Nanobody replacements against a Marispirochaeta GST N-terminal domain

This site on the GST N-terminal domain-containing protein from Marispirochaeta posed a mixed chemical problem. A tryptophan and an isoleucine lay among acidic and basic residues, many in loops, so the binder faced nonpolar surface and charges of both signs. All structures and outcomes here came from computational prediction, and none was measured at the bench.

Target sequence: MAKERERSWKIMFDYVDFQHREGSIKDRELKLFALSTCGFCKKAMAFLEENNLDYEYIFVDLIDSEVKNKIKADFEKRFEKKMLFPTLIVDDEEFLVGFIKFYWQKLAA

Starting nanobody (VHH): QLQLVESGGGLVQAGGSMRLSCAASRNVELSLMGWHRQAPGKQRELVAKIRRGRTYYADSVKGRFTISRDNTKNTVYLQMNSLKVEDTAVYYCAAIERYSSEEYWGQGTQVTVSS

A model of the two together, with the target as the first chain:
Amino acid sequence: MAKERERSWKIMFDYVDFQHREGSIKDRELKLFALSTCGFCKKAMAFLEENNLDYEYIFVDLIDSEVKNKIKADFEKRFEKKMLFPTLIVDDEEFLVGFIKFYWQKLAA
Amino acid sequence: QLQLVESGGGLVQAGGSMRLSCAASRNVELSLMGWHRQAPGKQRELVAKIRRGRTYYADSVKGRFTISRDNTKNTVYLQMNSLKVEDTAVYYCAAIERYSSEEYWGQGTQVTVSS
Repeated sequence: MAKERERSWKIMFDYVDFQHREGSIKDRELKLFALSTCGFCKKAMAFLEENNLDYEYIFVDLIDSEVKNKIKADFEKRFEKKMLFPTLIVDDEEFLVGFIKFYWQKLAA
Repeated sequence: QLQLVESGGGLVQAGGSMRLSCAASRNVELSLMGWHRQAPGKQRELVAKIRRGRTYYADSVKGRFTISRDNTKNTVYLQMNSLKVEDTAVYYCAAIERYSSEEYWGQGTQVTVSS
């Protein structure tokens, strides 16, 4: 109970200085982790923007390595998976790994 | 400063229903909002939380309690149905602000479920 409360009563990645891309659809809180040179990451961002989805993002290859390592560690602790790119966190509860249009289309529904 | 004020607590018979309200002093649409409870001699526990329309419930209250929010009134609700004596506790409204992770807590409201 105390461990579950600690895990459940927080906002994930609050230490990350995300960049914001405003969209008219704000139904979900979308946090995108990307690499600046990754083609699939660029496709993911284009998809979010074409569908008017409000989101925030960070290029983890362009930030301090200590912050990058903490991001990966916190993701692995929460979701029990290694973070690959792109990864989209949805409402701090779910994640999508890789840009797979079939799964990402549900965000626009 | 964000202030949270709970209301709606009191005495209720087992099997009954009660609705708690939490009025926030300013907009909390982007905040993590939740209800915690503390029974005598026990640690405070998370009961339900809501952020942007996504909800979470402790296993002990799933199917009986519903958290909801009215952003136009800056108010969060906890609808409690099929109440049990073990639901007796002080219920606290809480918020965590986005980016700052600052926590805000209400004063609490007593819920007493009699058999």

Numbering ran sequentially along each chain, without an antibody scheme. At the start, binder Leu32, His36, Leu46, Lys49, Ala94 and Ile96 surrounded target Trp9, while arginines in the CDR2 and CDR3 loops paired with target carboxylates. Each variant was made from the working design, the best so far, and compared with it.

1. When the binder took on Arg51 to Gln in CDR2 and Arg98 to Lys in CDR3, predicted binding improved. Position 51 gave up salt bridges to target Glu29 and Asp92 but escaped the like charge of target Lys31, while Lys98 kept the bridges to target Glu29 and Glu56. Reduced repulsion may have helped, though the replacements were not separated here. Both were carried forward.

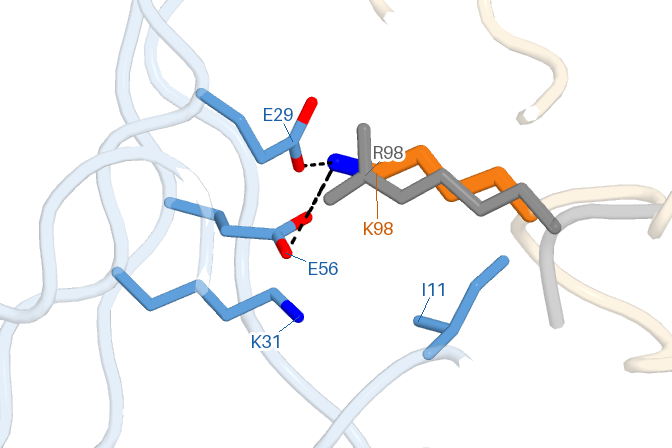
Arg98 to Lys, with the old side chain gray, the new one orange, and target Ile11, Glu29, Lys31 and Glu56 blue. In every panel, a dashed line is a polar contact in that particular model; a bond that most other predictions lack is treated as absent in the text.

2. With Tyr56 to Phe in CDR2 and Ala95 to Leu in CDR3, the binder ranked alongside the working design in predicted binding. Without its hydroxyl, residue 56 no longer rested against target Glu93, and residue 95 still only grazed target Trp9. Neither replacement was kept.

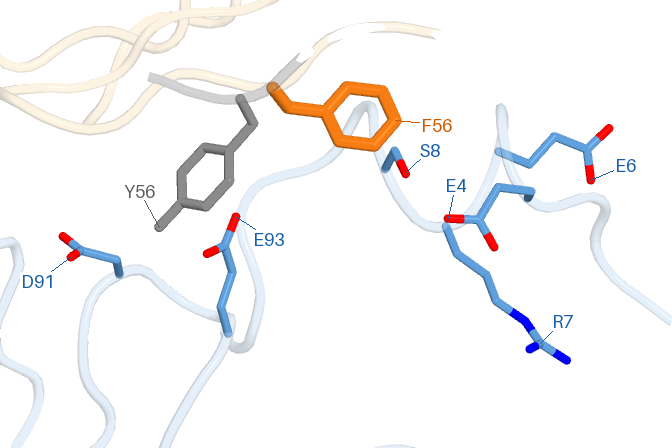
Tyr56 to Phe, with target Glu4, Arg7, Ser8 and Glu93.

3. The variant with Gly53 to Arg in CDR2, plus Glu97 to Leu and Glu103 to Arg in CDR3, was predicted to bind more avidly. Arg53 turned a glancing contact with target Asp27 into packing, a salt bridge and a hydrogen bond between backbones. Residue 97 stayed peripheral, residue 103 lost its hydrogen bond to target Trp9, and binder Arg54 lost its bridge to target Asp91. The new contacts plausibly outweighed the losses, but no single replacement could be credited. All three were kept.

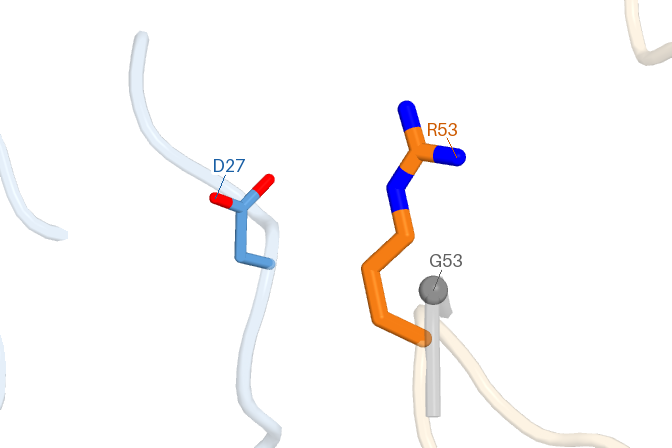
Gly53 to Arg, with target Asp27.

4. The binder was modified through Lys49 to Leu in CDR2, and its predicted affinity fell sharply. Lysine had lain against target Ser8 and Trp9 and hydrogen-bonded to the Ser8 backbone. The branched, nonpolar leucine side chain could offer no such bond, perhaps explaining why no reliable complex emerged. It was dropped.

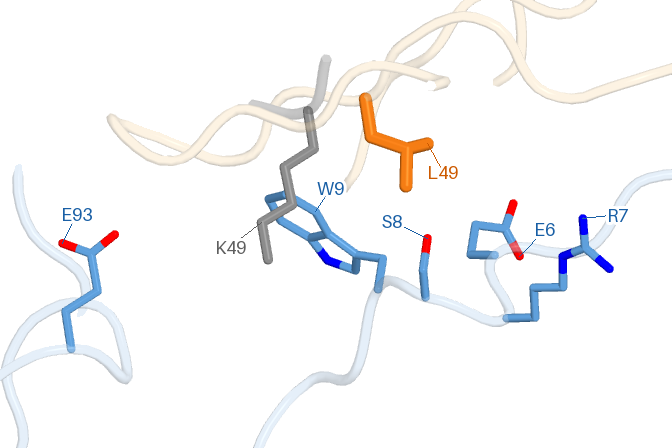
Lys49 to Leu, with target Ser8, Trp9 and Glu93.

5. Lys98 to Arg with Arg103 to Glu, both in CDR3, merited a look because the pair greatly impaired predicted binding. Arg98 retained the bridges to target Glu29 and Glu56, and Glu103 regained the bond to target Trp9. Packing against target Lys10, Asp14 and Glu29 diminished, but the contacts did not readily explain so large a loss. The pair was discarded.

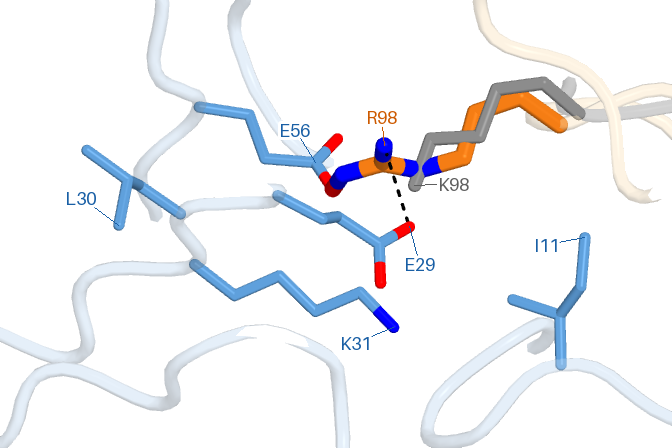
Lys98 to Arg, with target Glu29, Lys31 and Glu56.

6. When the binder took on Leu32 to Ile in CDR1, the result was a large predicted loss of binding. Leucine had nestled against target Trp9 and Ile11, whereas the variant could not be placed with confidence. Because these side chains are isomers, shape probably mattered as well as hydrophobicity. Leu32 stayed.

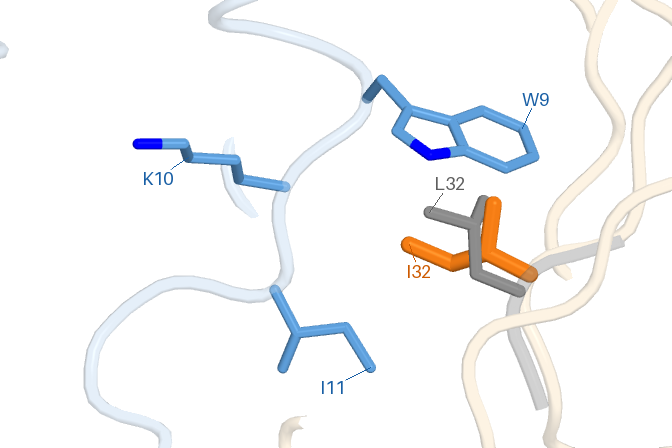
Leu32 to Ile, with target Trp9, Lys10 and Ile11.

7. With Arg52 to Thr in CDR2, and Ala94 to Val and Ile96 to Phe in CDR3, the binder was predicted to rank far below the working design. Arg52 had bonded to target Asp54 and the Lys26 backbone, while Ala94 and Ile96 had touched target Trp9. No dependable arrangement was found, possibly because of lost charge, crowding at the tryptophan or both. None was retained.

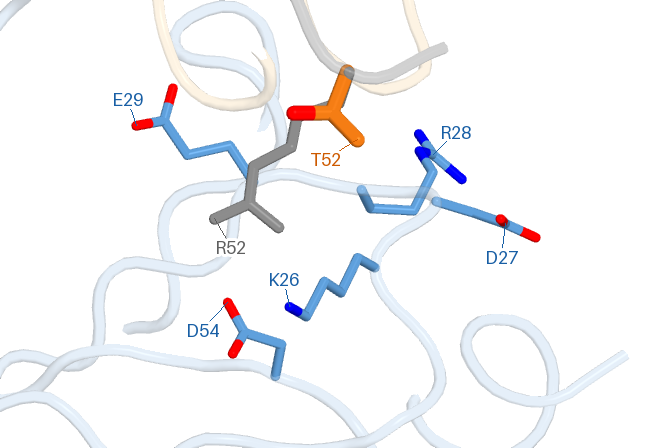
Arg52 to Thr, laid onto the earlier design's pose, with target Lys26, Glu29 and Asp54.

8. The Lys49 to Ser variant was expected to bind more avidly than the working design. Serine preserved the hydrogen bond to the target Ser8 backbone and the contact with target Trp9. Further along CDR2, Arg54 gained a bond to the target Asp91 backbone, though Arg53 lost its salt bridge to target Asp27. A small, neutral donor apparently suited position 49 better than a long, charged one. Ser49 was adopted.

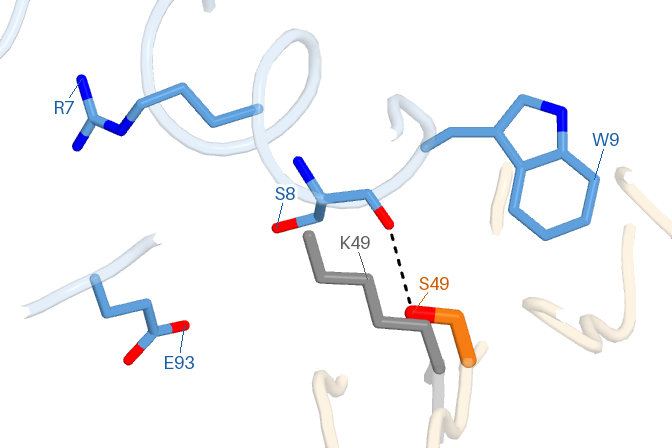
Lys49 to Ser, with target Ser8, Trp9 and Glu93.

9. The binder was altered through Ile96 to Thr in CDR3, and its computed affinity dropped steeply. Isoleucine had covered target Trp9 and Ile11, a nonpolar patch that a smaller, hydroxyl-bearing side chain presumably matched poorly. The variant had no convincing placement and was set aside.

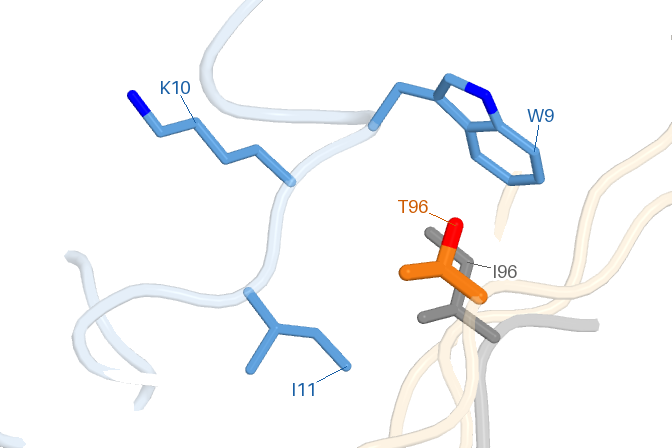
Ile96 to Thr, with target Trp9, Lys10 and Ile11.

10. Arg54 to His in CDR2 merited a look because it left predicted binding about the same. Histidine still lay against target Asp91 and Glu93, without arginine's hydrogen bond and salt bridge. Binder Ser49 lost its bond to target Ser8, while Arg53 recovered its bridge to target Asp27 and Ile96 met target Lys10 again. These shifts may have cancelled out. Arg54 stayed.

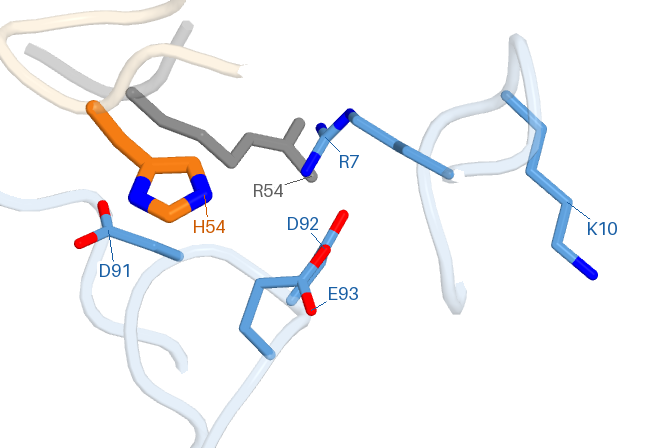
Arg54 to His, with target Asp91, Asp92 and Glu93.

11. When the binder took on Met33 to Val in CDR1 and Ala95 to Tyr in CDR3, modelled binding became far worse. Both original residues had only brushed target Trp9, so direct contacts did not explain the lack of a credible complex. The nanobody's own packing may have been disturbed. Neither was kept.

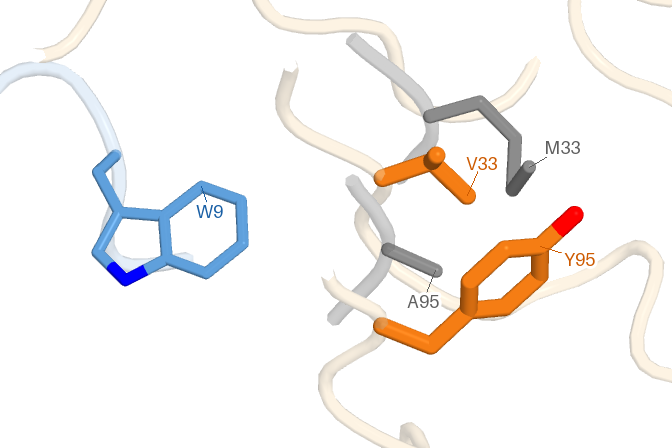
Met33 to Val and Ala95 to Tyr, with target Trp9.

12. With Ser49 to Gly in CDR2, the binder ranked far below the working design in predicted binding. Glycine removed the side chain that had met target Ser8 and Trp9, and the binding geometry became uncertain. Together with the lysine and leucine results, this suggested a need for a polar side chain, beyond small size alone. Ser49 remained.

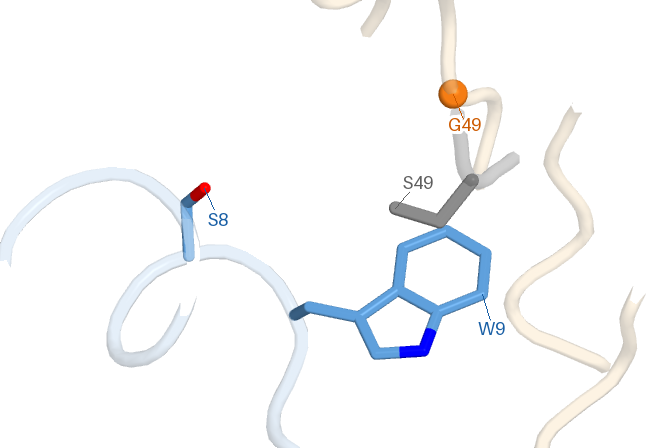
Ser49 to Gly, with target Ser8 and Trp9.

13. The variant combining Gly34 to Thr in CDR1, Arg52 to Lys in CDR2 and Ile96 to Val in CDR3 was predicted to bind far less avidly. It added bulk near target Trp9, removed the guanidinium facing target Asp54 and trimmed the side chain covering target Ile11. No trustworthy structure resulted, and any of the three could have been responsible. All were dropped.

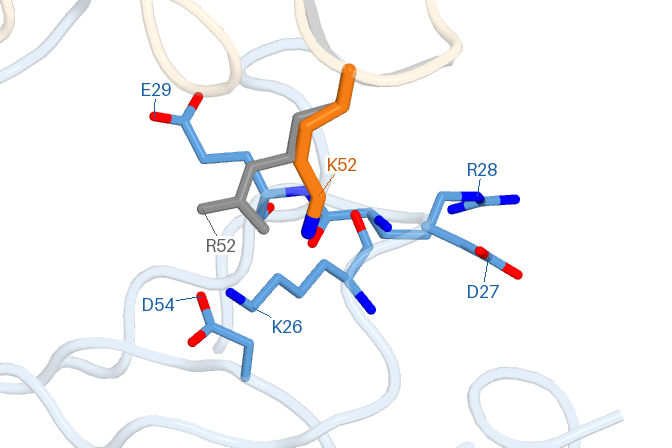
Arg52 to Lys, laid onto the earlier design's pose, with target Lys26, Arg28, Glu29 and Asp54.

14. The binder was modified through Arg52 to Asn in CDR2, and its predicted affinity fell a long way. Arginine had bonded to the target backbone at Lys26 and Arg28, and asparagine did so at Lys26 and Asp27. However, the salt bridge to target Asp54 and the packing against target Glu29 disappeared. Backbone bonds alone seemed unable to replace arginine's reach and charge, and Arg52 stayed.

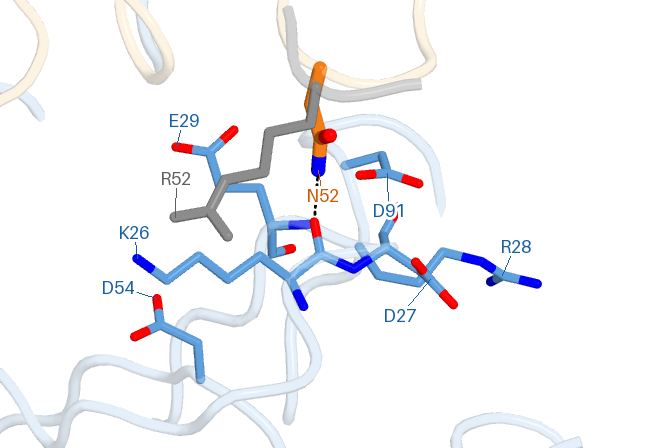
Arg52 to Asn, with target Lys26, Asp27, Glu29 and Asp54.

15. Gln51 to Arg in CDR2 with Tyr99 to Arg in CDR3 deserved a look because the pair severely impaired modelled binding. Gln51 had hydrogen-bonded to target Glu29, while Tyr99 had only skimmed target His20 and Glu56. Extra positive charge in already basic loops may have been unfavorable, but the complex was too uncertain to show this. Both were discarded.

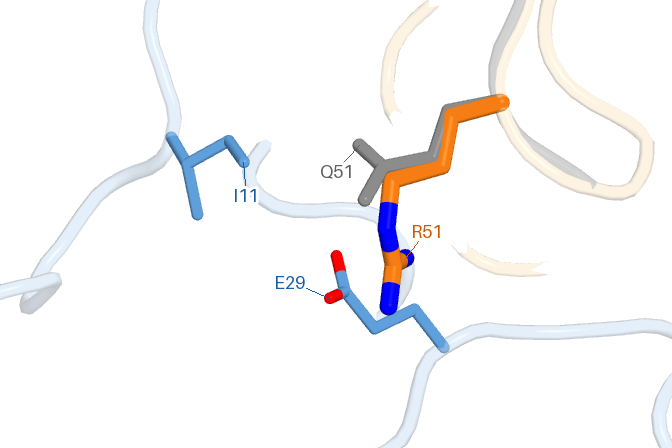
Gln51 to Arg, laid onto the earlier design's pose, with target Ile11 and Glu29.

16. When the binder took on Leu32 to Glu in CDR1, the predicted result was a heavy loss of binding. Leucine's contacts with target Trp9, Lys10 and Ile11 gave way to no well-defined interface. Burying a carboxylate there was probably costly, even near a lysine. Leu32 was retained.

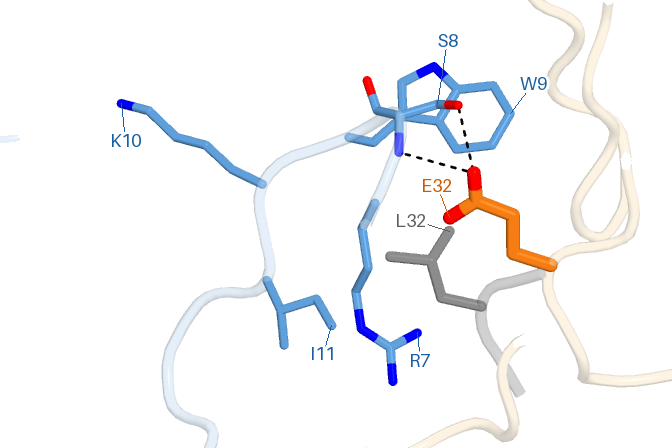
Leu32 to Glu, with target Trp9, Lys10 and Ile11.

17. With Arg52 to Gly in CDR2 and Ile96 to Leu in CDR3, the binder was computed to rank far below the working design. The first removed the partner of target Asp54, and the second reshaped the side chain against target Trp9 and Ile11. No clear binding mode emerged, and their effects could not be separated. Neither went forward.

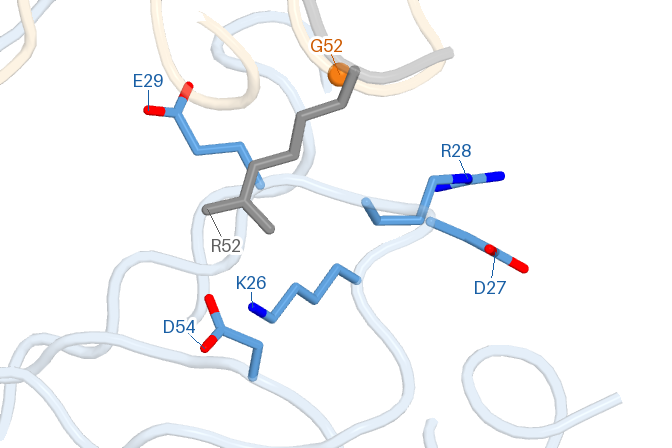
Arg52 to Gly, laid onto the earlier design's pose, with target Lys26, Arg28, Glu29 and Asp54.

18. The variant with Gln51 to Arg alone was predicted to bind far less avidly. Glutamine had linked CDR2 to target Glu29 by a hydrogen bond, whereas the arginine variant could not be positioned reliably. In the starting design arginine had sat close to target Lys31, so repulsion or bulk was a plausible cause. Gln51 stayed.

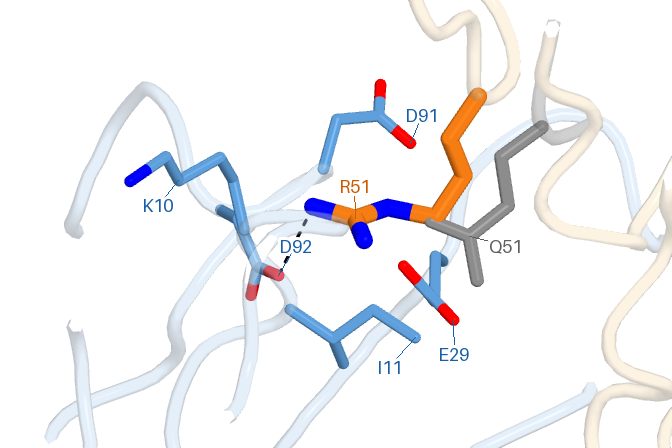
Gln51 to Arg, with target Ile11, Glu29 and Asp92.

19. The binder was altered through Arg103 to Glu in CDR3, and its predicted affinity rose. Arginine had scarcely met target Trp9, whereas glutamate formed a hydrogen bond, presumably with the indole NH. Binder Leu46 and Tyr56 also gained packing against target Arg5. This cast suspicion on Lys98 to Arg in variant 5, although position 49 had changed in between. Glu103 was kept.

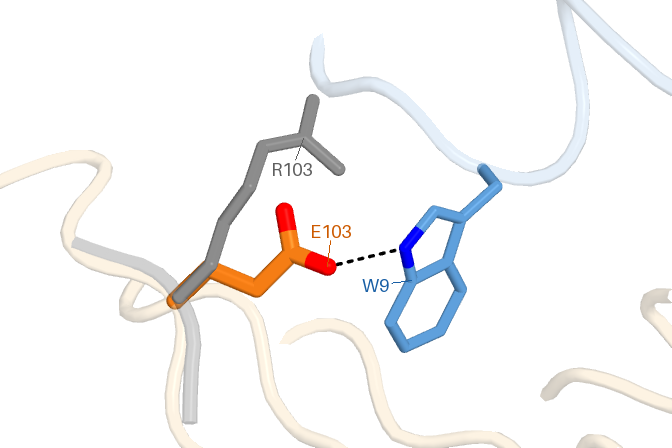
Arg103 to Glu, with target Trp9.

Variant 19 was the best design overall, ranking far above the start with a confidently predicted interface. It differed from the starting nanobody by Ser49, Gln51, Arg53, Leu97 and Lys98.

Final sequence: QLQLVESGGGLVQAGGSMRLSCAASRNVELSLMGWHRQAPGKQRELVASIQRRRTYYADSVKGRFTISRDNTKNTVYLQMNSLKVEDTAVYYCAAILKYSSEEYWGQGTQVTVSS

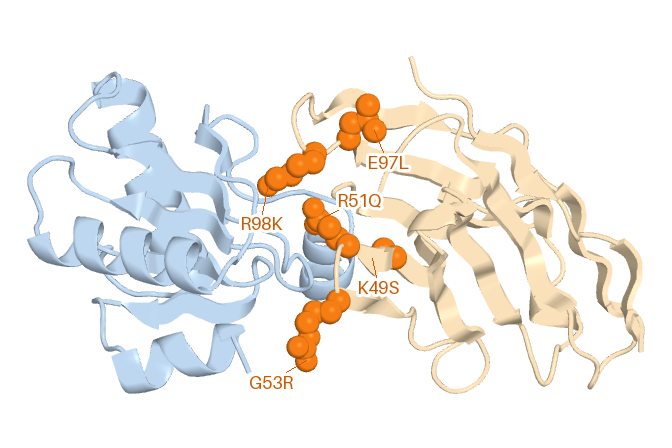
The final complex, with the target pale blue, the binder pale orange and the side chains that differ from the start as orange spheres.

The predictions favored a closely fitted, largely nonpolar surface around target Trp9 and Ile11. Binder Leu32 and Ile96 covered both, with His36, Leu46 and Ala94 also meeting the tryptophan. At the rim, the preferred residues were a small hydrogen-bonding serine at binder position 49 and an acceptor, glutamate, at 103.

Along the charged part of the site, the predictions favored neutral Gln51 facing target Glu29, and long, positive Arg52 reaching target Asp54 and the nearby loop backbone. Binder Arg53 and Lys98 supplied further salt bridges, though neither was tested alone, while positions 54 and 56 tolerated the replacements tried. The changes to avoid in the binder were altered branching or negative charge at 32, a small polar residue at 96, leucine or glycine at 49, arginine at 51 and loss of arginine at 52.